# Nanobody mutations at the surface of Vibrio YjcF

The nanobody covered a patch near the N-terminus of YjcF, a putative N-acetyltransferase from Vibrio. The patch comprised one face of a helix, the loop leading into it, and the neighbouring strands with their connecting turn. Its centre was hydrophobic, with charged side chains around the rim.

Target sequence: MNLHMLTTDFNDKYAPWIRMVRDTVFVEEQGIAPSLEHDGLDDRAQHSLIFVEGQPVATGRVLADGHIGRVAVIASFRGCGMGMKVVCSLINVAKKKGYARAYLGAQCSAIGFYKKLGFSCYGERFIEAGIEHQAMEYSLI

Starting nanobody: QVQLQESGGGLVQAGGSLRLSCAASGSSISGYGAGWYRQAPGKQREFVAISYRRSTYYAGSVKGRFTISRDNAKNTVYLQMNSLEPEDTAVYYCNVRYGPDEYWGQGTQVTVSA

Here is the predicted structure of the unmutated complex.
Amino acid sequence: MNLHMLTTDFNDKYAPWIRMVRDTVFVEEQGIAPSLEHDGLDDRAQHSLIFVEGQPVATGRVLADGHIGRVAVIASFRGCGMGMKVVCSLINVAKKKGYARAYLGAQCSAIGFYKKLGFSCYGERFIEAGIEHQAMEYSLI
Amino acid sequence: QVQLQESGGGLVQAGGSLRLSCAASGSSISGYGAGWYRQAPGKQREFVAISYRRSTYYAGSVKGRFTISRDNAKNTVYLQMNSLEPEDTAVYYCNVRYGPDEYWGQGTQVTVSA
């Protein structure tokens, strides 16, 4: 299996590929409204993107304040560690950029996943896009 | 290695239409993302449209006016450009991508007169 992972700005070269993964997972599979998925912050974020055999299969982003979000893995590639690779690459980018922490709102079904990566729960649960989330964080300093 | 040759550019009046073609040779592009970028005088090259499998994506400035299509049997990608405006004047480049690997054509000039 030929896997290629990169981190990138949201430039014209890679943005369409990132959008393909996110649209497939969040809009088509999960039914999230496109207006909620496209929040205008992508241009100010660093992104992770994985290709397998030329297919875009996983992505995620990190904002300058350390917010990790939009973590998506194509269904047929789940259970193969792709989400972990994405989050780890974003943590590495955040460290390289000097961010103080990484944090995210985990869907409640994904809390165990982020705990295995070293995130801790903090703050209160909240609703986003009709789905309950738990705030989680990882100190980078 | 893939080689790309664009055709169909030219001079057209505002409101007019053009159809660009990009013929690929060397290898099949059926597994590739195939698309179009453009570069206006004095500006950076910008994304126009891409086709990958069943998905298409367009730059906001061309959505609803331009349509990308492809014929994998002919190893060719097309851009139908309708309702052209002077701001669409640019050199249009064909691009194909397979993961990290990408190939570009030499470009075809599109000039839209007022």
């Amino acid at each position: 299996m030929n896997l290629h992972m990169l981190t990138t700005d949201f430039n014209d070269k890679y943005a369409p590929w990132i959008r393909m993964v996110r649209d497939t997972v969040f809009v088509e599979e999960q039914g999230i409204a496109p207006s909620l998925e496209h929040d205008g912050l992508d241009d100010r974020a660093q992104h992770s993107l994985i290709f397998v055999e030329g297919q875009p299969v996983a992505t995620g982003r990190v904002l300058a304040d350390g917010h990790i979000g939009r973590v998506a893995v194509i269904a047929s590639f789940r259970g193969c560690g792709m989400g972990m690779k994405v989050v780890c690459s974003l943590i590495n980018v955040a460290k390289k950029k000097g961010y103080a922490r990484a944090y995210l709102g985990a869907q409640c079904s994904a809390i165990g996943f982020y705990k295995k990566l070293g995130f801790s729960c903090y703050g209160e649960r909240f609703i986003e896009a009709g789905i309950e989330h738990q705030a989680m964080e990882y100190s980078l300093i | 290695q893939v080689q790309l040759q664009e055709s169909g550019g030219g001079l057209v009046q505002a409101g007019g239409s053009l159809r660009l073609s990009c013929a690929a040779s060397g290898s099949s592009i059926s597994g590739y993302g195939a698309g179009w970028y453009r570069q206006a005088p004095g500006k950076q090259r910008e994304f126009v449209a891409i086709s990958y499998r069943r998905s298409t994506y367009y730059a906001g400035s061309v959505k609803g006016r331009f349509t990308i299509s492809r014929d994998n049997a002919k190893n060719t990608v097309y851009l139908q450009m309708n309702s052209l405006e002077p701001e669409d004047t640019a050199v249009y480049y064909c691009n194909v991508r397979y993961g990290p690997d990408e190939y570009w054509g030499q470009g075809t000039q599109v000039t839209v007169s007022a």

Numbering runs sequentially along each chain, without an antibody scheme. All structures and binding outcomes here were computed, and none was measured.

At the start, the binder's CDR2 lay over the target's P16, W17 and M20, while CDR3 reached K13 and the strands. Framework residues Y37 and F47 hydrogen-bonded to the target's D12. Each round mutated the best design so far, called the parent, and was judged against it.

## Round 1: Y98->R

Y98->R in CDR3 was predicted to diminish binding sharply. The tyrosine had rested against the target's E53 and G54 and hydrogen-bonded to the E53 backbone. Arginine might seem a natural partner for that glutamate, but the variant could not be placed reliably, suggesting that the ring's fit against the turn mattered more than charge.

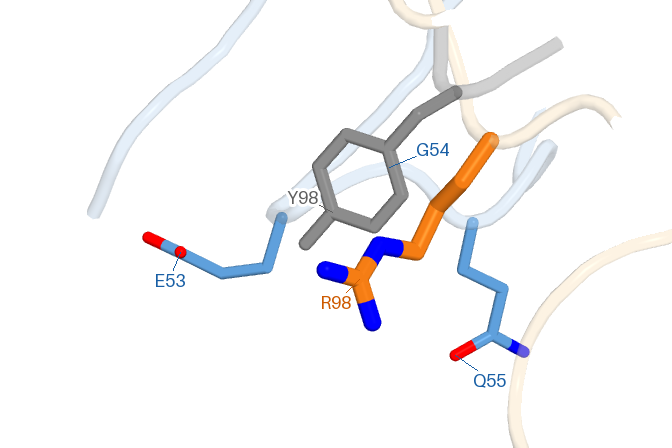
Y98->R beside the target's E53, G54 and Q55, with the old side chain in gray, the new one in orange and target residues in blue. Dashes in these pictures mark polar contacts in a single prediction; the discussion ignores those that don't recur across predictions.

## Round 2: E102->Q

With E102->Q in CDR3, the design ranked far lower. The glutamate had formed a salt bridge with the target's K13, and glutamine keeps its shape while removing the charge. No dependable complex emerged, so the importance of that pairing could only be inferred.

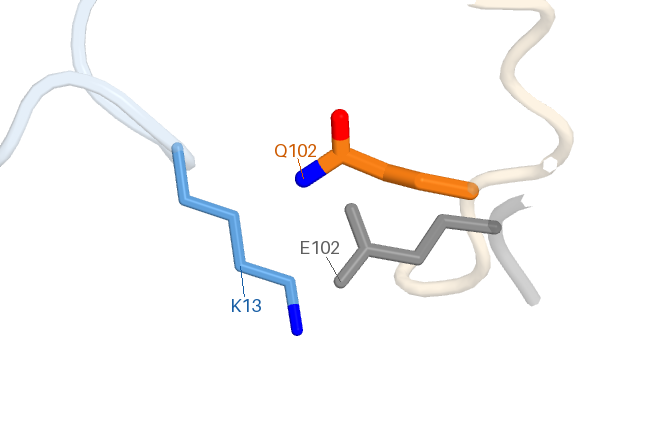
E102->Q near the target's K13.

## Round 3: R97->Q

R97->Q in CDR3 was predicted to boost binding, and the variant became the parent. Arginine had touched the target's K13, Y14 and W17, bringing its positive charge close to the lysine's. Glutamine kept the W17 contact and probably relieved that repulsion.

The binder's P100 gained a backbone hydrogen bond to K13, and E102 settled against the same lysine. In exchange, its Y37 and Y57 lost their packing against D12 and D23, respectively.

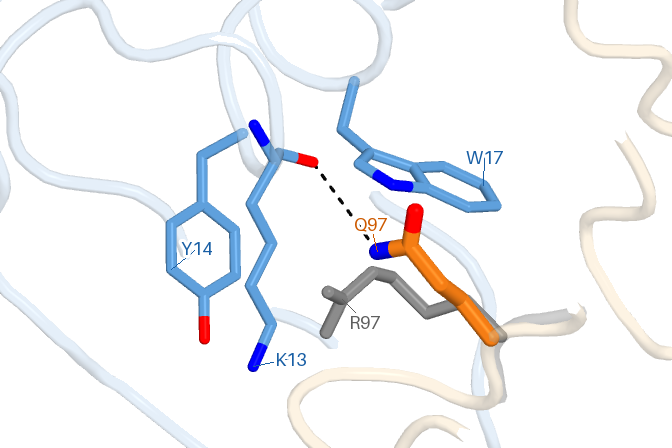
R97->Q with the target's K13, Y14 and W17.

## Round 4: S55->F

S55->F in CDR2 ranked better and was carried forward alongside Q97. Both side chains touched the target's M20, but phenylalanine offers methionine a much broader nonpolar surface. The binder's neighbouring R54 also gained a hydrogen bond to T24 and a salt bridge with E28, so part of the predicted benefit may have been indirect.

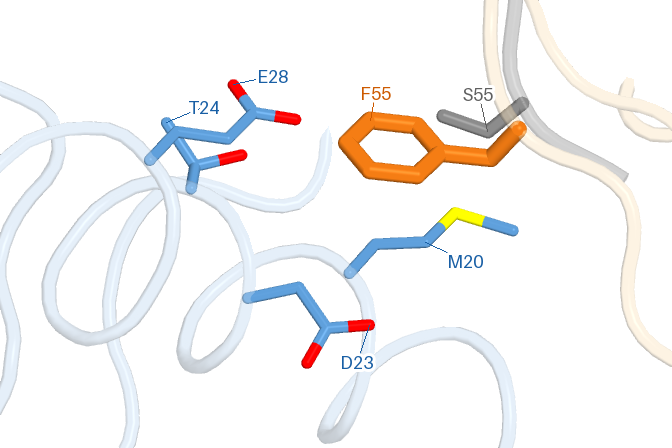
S55->F with the target's M20, D23, T24 and E28.

## Round 5: Y57->W

Y57->W in CDR2 was predicted to be strongly deleterious. Tyrosine had lain against the target's R19 and M20 and hydrogen-bonded to D23. Tryptophan kept R19 and reached P16, but gave up M20 and D23. The binder's R53 also left Q55, and R54 lost its bond to T24, as though the larger ring had disturbed the whole loop.

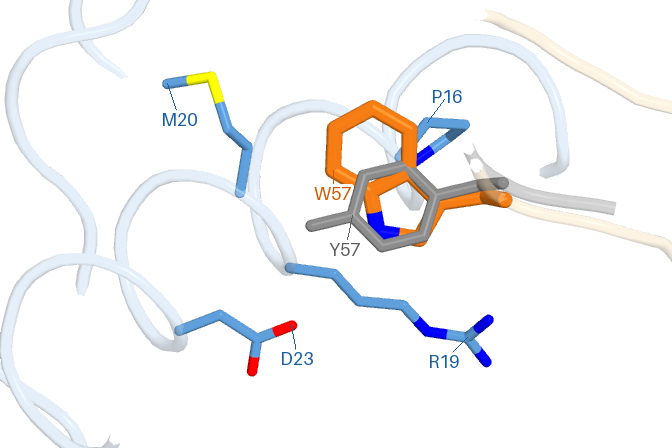
Y57->W with the target's P16, R19, M20 and D23.

## Round 6: E102->I

The E102->I variant was expected to be a weaker binder. Isoleucine still touched the target's K13 but could not form a salt bridge. The binder's P100 lost its bond to that lysine, although I50 gained contact with M20. Both replacements at 102 thus pointed to a need for negative charge, but the contacts did not explain why glutamine fared worse.

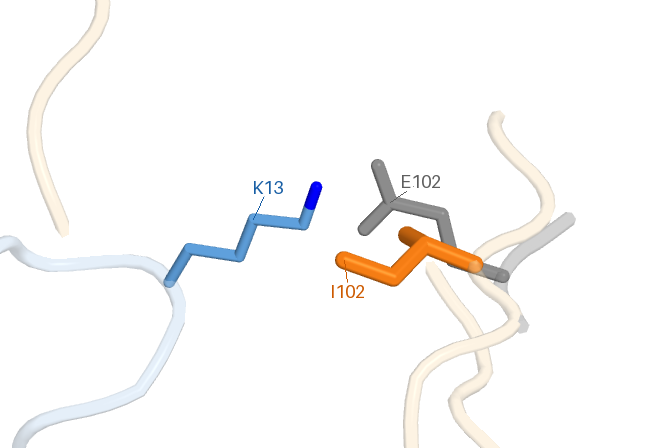
E102->I beside the target's K13.

## Round 7: G99->K

G99->K in CDR3 ranked lower than the parent. Glycine had only grazed the target's Y14, F51 and G54. Lysine leaned on F51 but put a positive charge near K13. Hydrogen bonds from the binder's Y37 and F47 to D12, and from P100 to K13, disappeared, perhaps through crowding as well as repulsion.

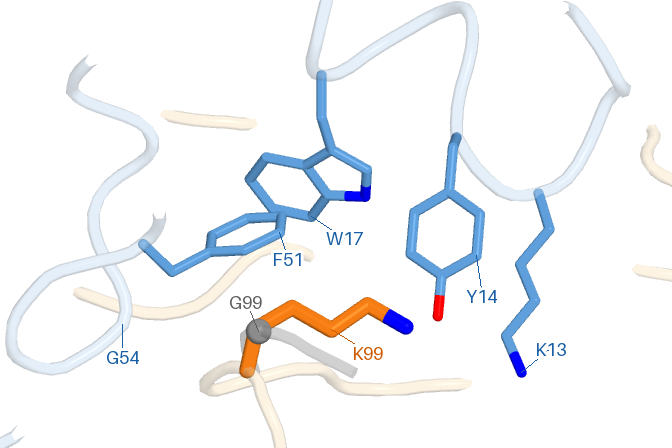
G99->K with the target's K13, Y14, W17, F51 and G54.

## Round 8: Q97->D

Predicted binding fell steeply with Q97->D. In the current parent, this CDR3 glutamine touched the target's K13 and W17 and hydrogen-bonded to the tryptophan. Aspartate could in principle attract the lysine, yet the binding mode became uncertain. It may have been too short, or too costly to bury beside W17.

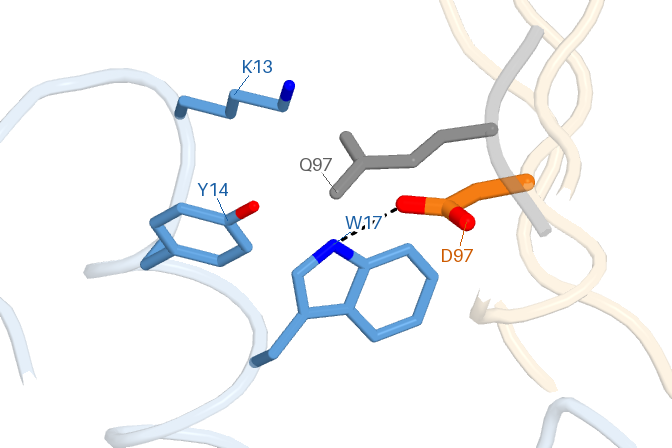
Q97->D with the target's K13, Y14 and W17.

## Round 9: R53->P

R53->P in CDR2 was predicted to diminish binding. Proline kept arginine's contact with the target's Q55, but the nanobody shifted. Its F47 and I50 gained M20 and its Y52 hydrogen-bonded to W17, while Y37 and F47 let go of D12. Proline's restricted backbone may have reshaped the loop at the expense of those framework contacts.

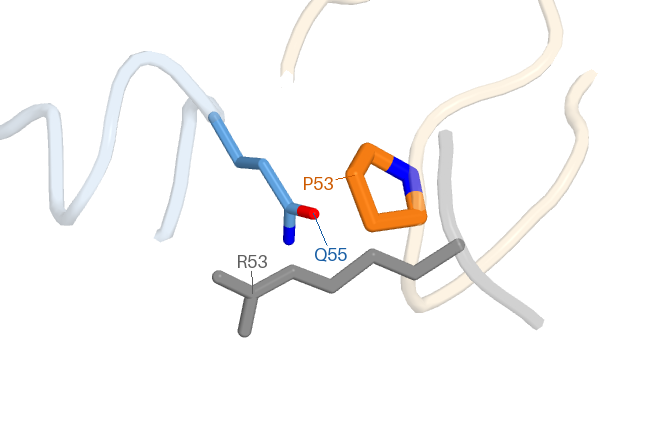
R53->P near the target's Q55, with the old binder laid onto the new pose.

## Round 10: P100->A

P100->A in CDR3 ranked much worse. Alanine still touched the target's H4, but the backbone hydrogen bond to K13 was gone, as was the distant bond from the binder's R54 to T24. Proline probably held the loop in a suitable shape, though the contacts alone hardly accounted for so large a drop.

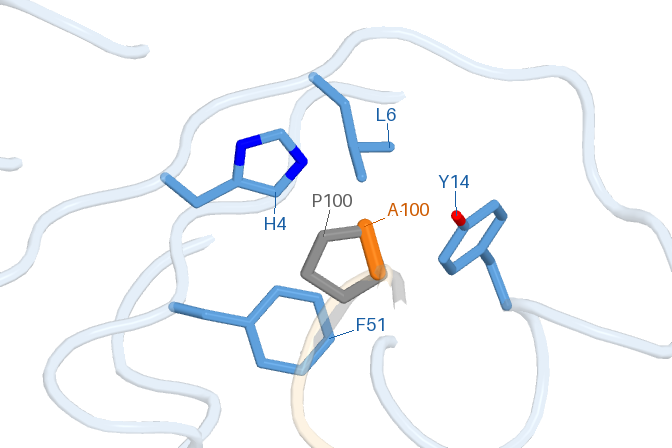
P100->A with the target's H4, L6, Y14 and F51.

## Round 11: I50->T

I50->T in CDR2 was predicted to be deleterious. Isoleucine had spanned the target's P16 and W17, whereas the smaller, more polar threonine reached only P16. The binder's F55 gained contact with E28, and Y57 gained hydrogen bonds to the backbone of R19 and M20. These apparently did not make up for poorer hydrophobic cover of W17.

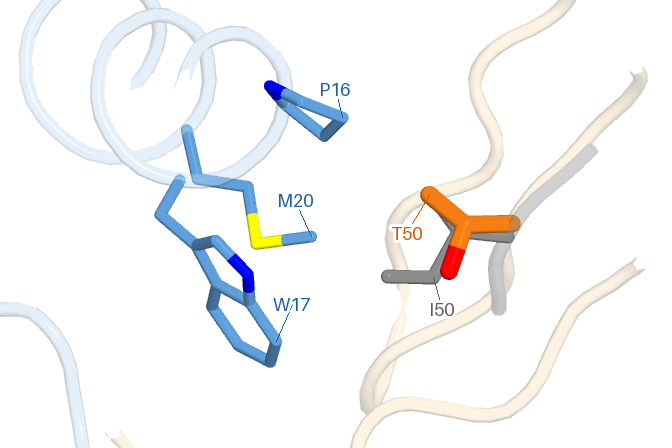
I50->T with the target's P16, W17 and M20.

## Round 12: Y52->R

Y52->R in CDR2 gave a design expected to bind far more weakly. The tyrosine had bridged helix and strand by contacting the target's W17, M20 and P56. The arginine variant found no convincing placement, plausibly because a flexible, charged side chain suited this nonpolar surface poorly.

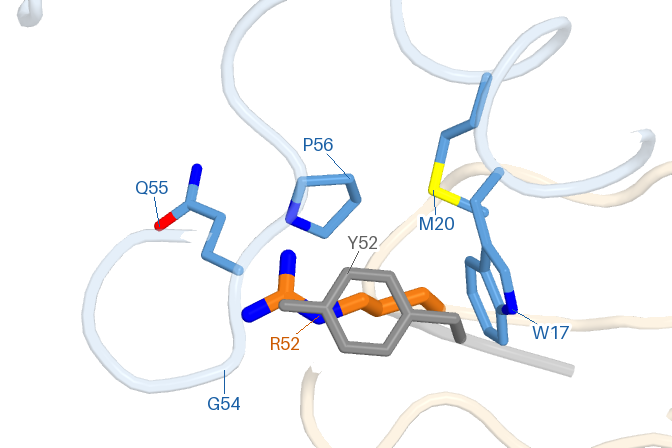
Y52->R with the target's W17, M20, G54, Q55 and P56.

## Round 13: G33->L

The ranking dropped a long way with G33->L in CDR1. Glycine had sat just within reach of the target's W17. Leucine might have added hydrophobic contact, but the complex could no longer be modelled with confidence. There was probably no room for that much side chain.

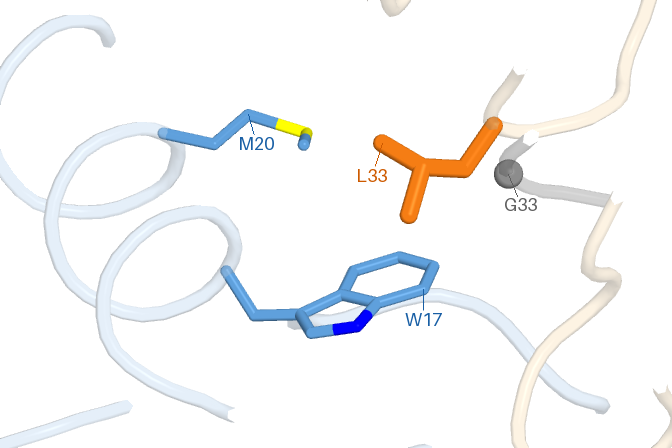
G33->L near the target's W17 and M20.

## Round 14: Y57->F

Y57->F was predicted to be roughly neutral, and the parent was retained. Phenylalanine kept the target's R19 and M20 and added P16. The hydrogen bond to D23 went with the hydroxyl, and the binder's Y37 lost its bond to D12. Taken with the tryptophan result, this suggested that ring size and M20 contact mattered more than the D23 bond.

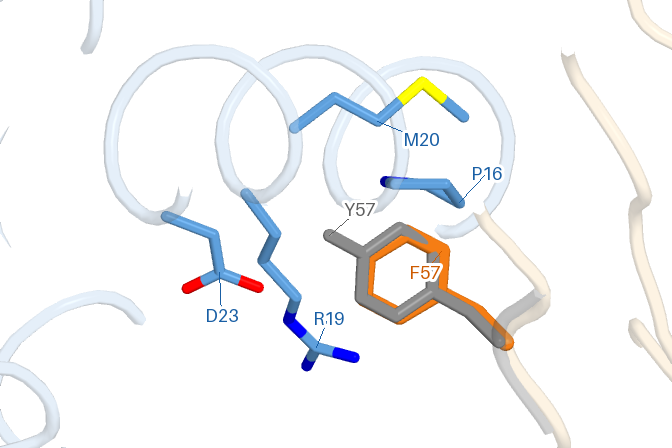
Y57->F with the target's P16, R19, M20 and D23.

## Round 15: Q97->F

Q97->F was predicted to weaken binding greatly. An aromatic ring might have stacked with the target's W17, but it could not reproduce glutamine's hydrogen bond and added rigid bulk beside K13. Either could have mattered, and without a trustworthy pose the two could not be separated.

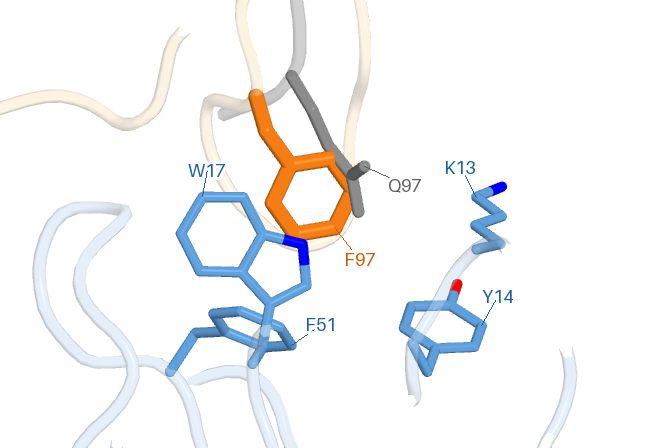
Q97->F with the target's K13, Y14, W17 and F51.

## Round 16: G99->T

G99->T ranked far below the parent. Glycine's light contact with the target's Y14, F51 and G54 gave way to an unresolved binding mode. Threonine is uncharged, so repulsion could not be the general explanation at 99. Its branching next to the backbone may have suited a tight loop especially badly.

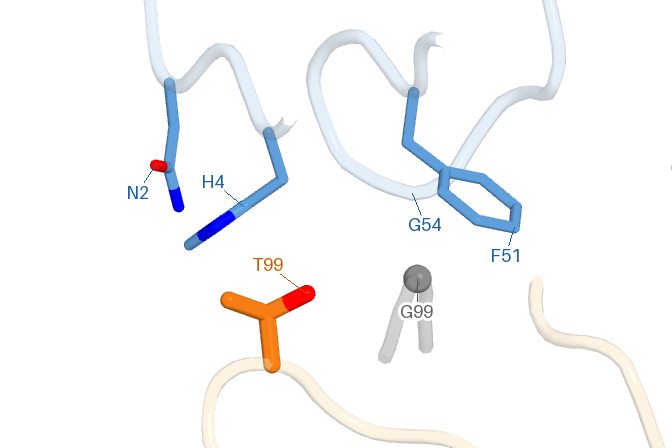
G99->T laid onto the earlier design's pose, with the target's N2, H4, F51 and G54.

## Round 17: G99->N

With G99->N, the nanobody was expected to be a weaker binder. Asparagine contacted the target's F51 and G54 and hydrogen-bonded to the G54 backbone, while the binder's Y57 gained P16. Yet the same bonds to D12 and K13 vanished as with lysine. The side chains tried here seemed to disturb the seating of the binder, whatever they gained locally.

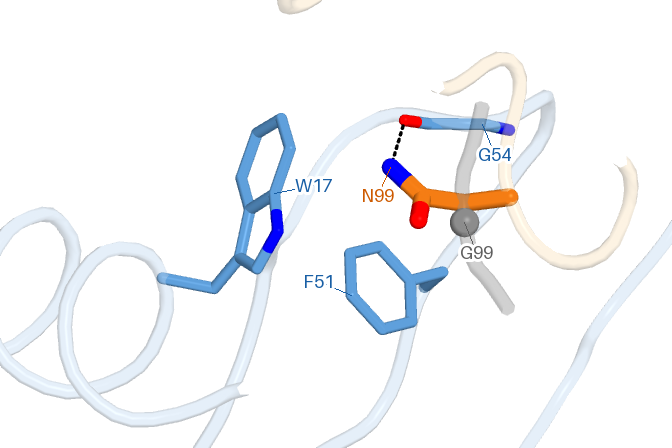
G99->N with the target's W17, F51 and G54.

## Round 18: Q97->I

Q97->I was predicted to be highly deleterious. Isoleucine replaced the amide that had hydrogen-bonded to the target's W17 with a branched hydrocarbon, and no reliable complex was obtained. Only glutamine and arginine had supported a defined pose, which suggested that this position needed a long, flexible side chain with a polar tip.

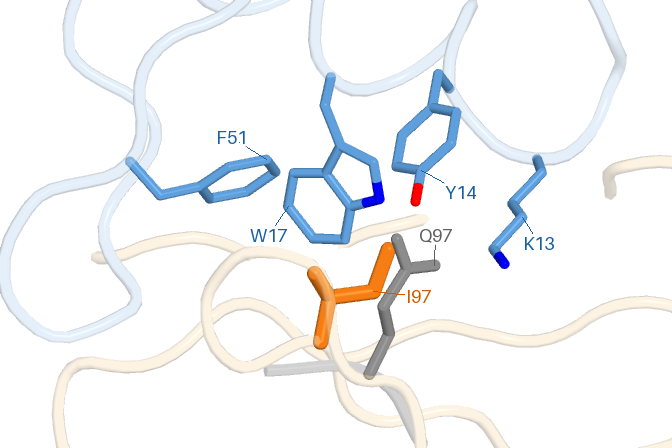
Q97->I with the target's K13, Y14, W17 and F51.

## The final design

The best design was the round 4 variant, carrying R97->Q + S55->F. It ranked far better than the starting nanobody, and its interface was predicted with confidence.

Final nanobody: QVQLQESGGGLVQAGGSLRLSCAASGSSISGYGAGWYRQAPGKQREFVAISYRRFTYYAGSVKGRFTISRDNAKNTVYLQMNSLEPEDTAVYYCNVQYGPDEYWGQGTQVTVSA

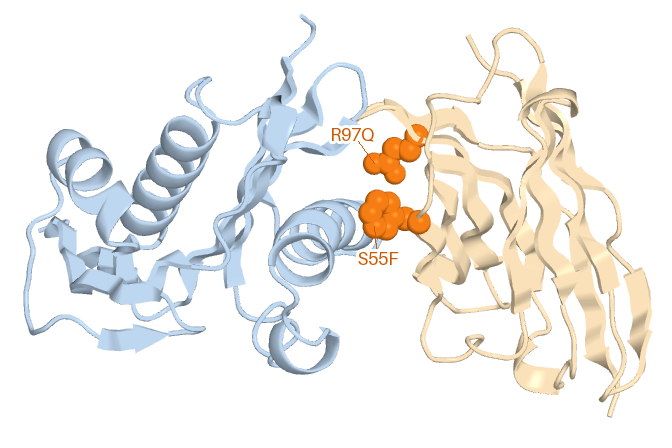
The whole final complex, with the target in pale blue, the binder in pale orange and the side chains that differ from the start as orange spheres.

## What this target wants from a binder

The predictions favored nonpolar cover for the target's P16, W17 and M20. On the binder, that meant isoleucine at 50, tyrosine at 52, phenylalanine at 55, and either tyrosine or phenylalanine at 57. R54 added polar contacts with the target's T24 and E28, though it was never mutated itself.

Around the target's K13, the preferred arrangement was a glutamate at binder position 102 and a neutral glutamine at 97, which also hydrogen-bonded to W17. Tyrosine at 98 suited the turn at E53 and G54, proline was preferred at 100, and glycine fared best at 33 and 99. Several lower-ranked variants lost the framework bonds from Y37 and F47 to the target's D12, so these appeared worth preserving.

The predictions disfavored positive charge near K13, arginine in place of the tyrosines at 52 and 98, acidic or hydrophobic residues at 97, tryptophan at 57, proline at 53, and added bulk at either glycine. New local contacts often failed to improve the ranking when established ones were lost.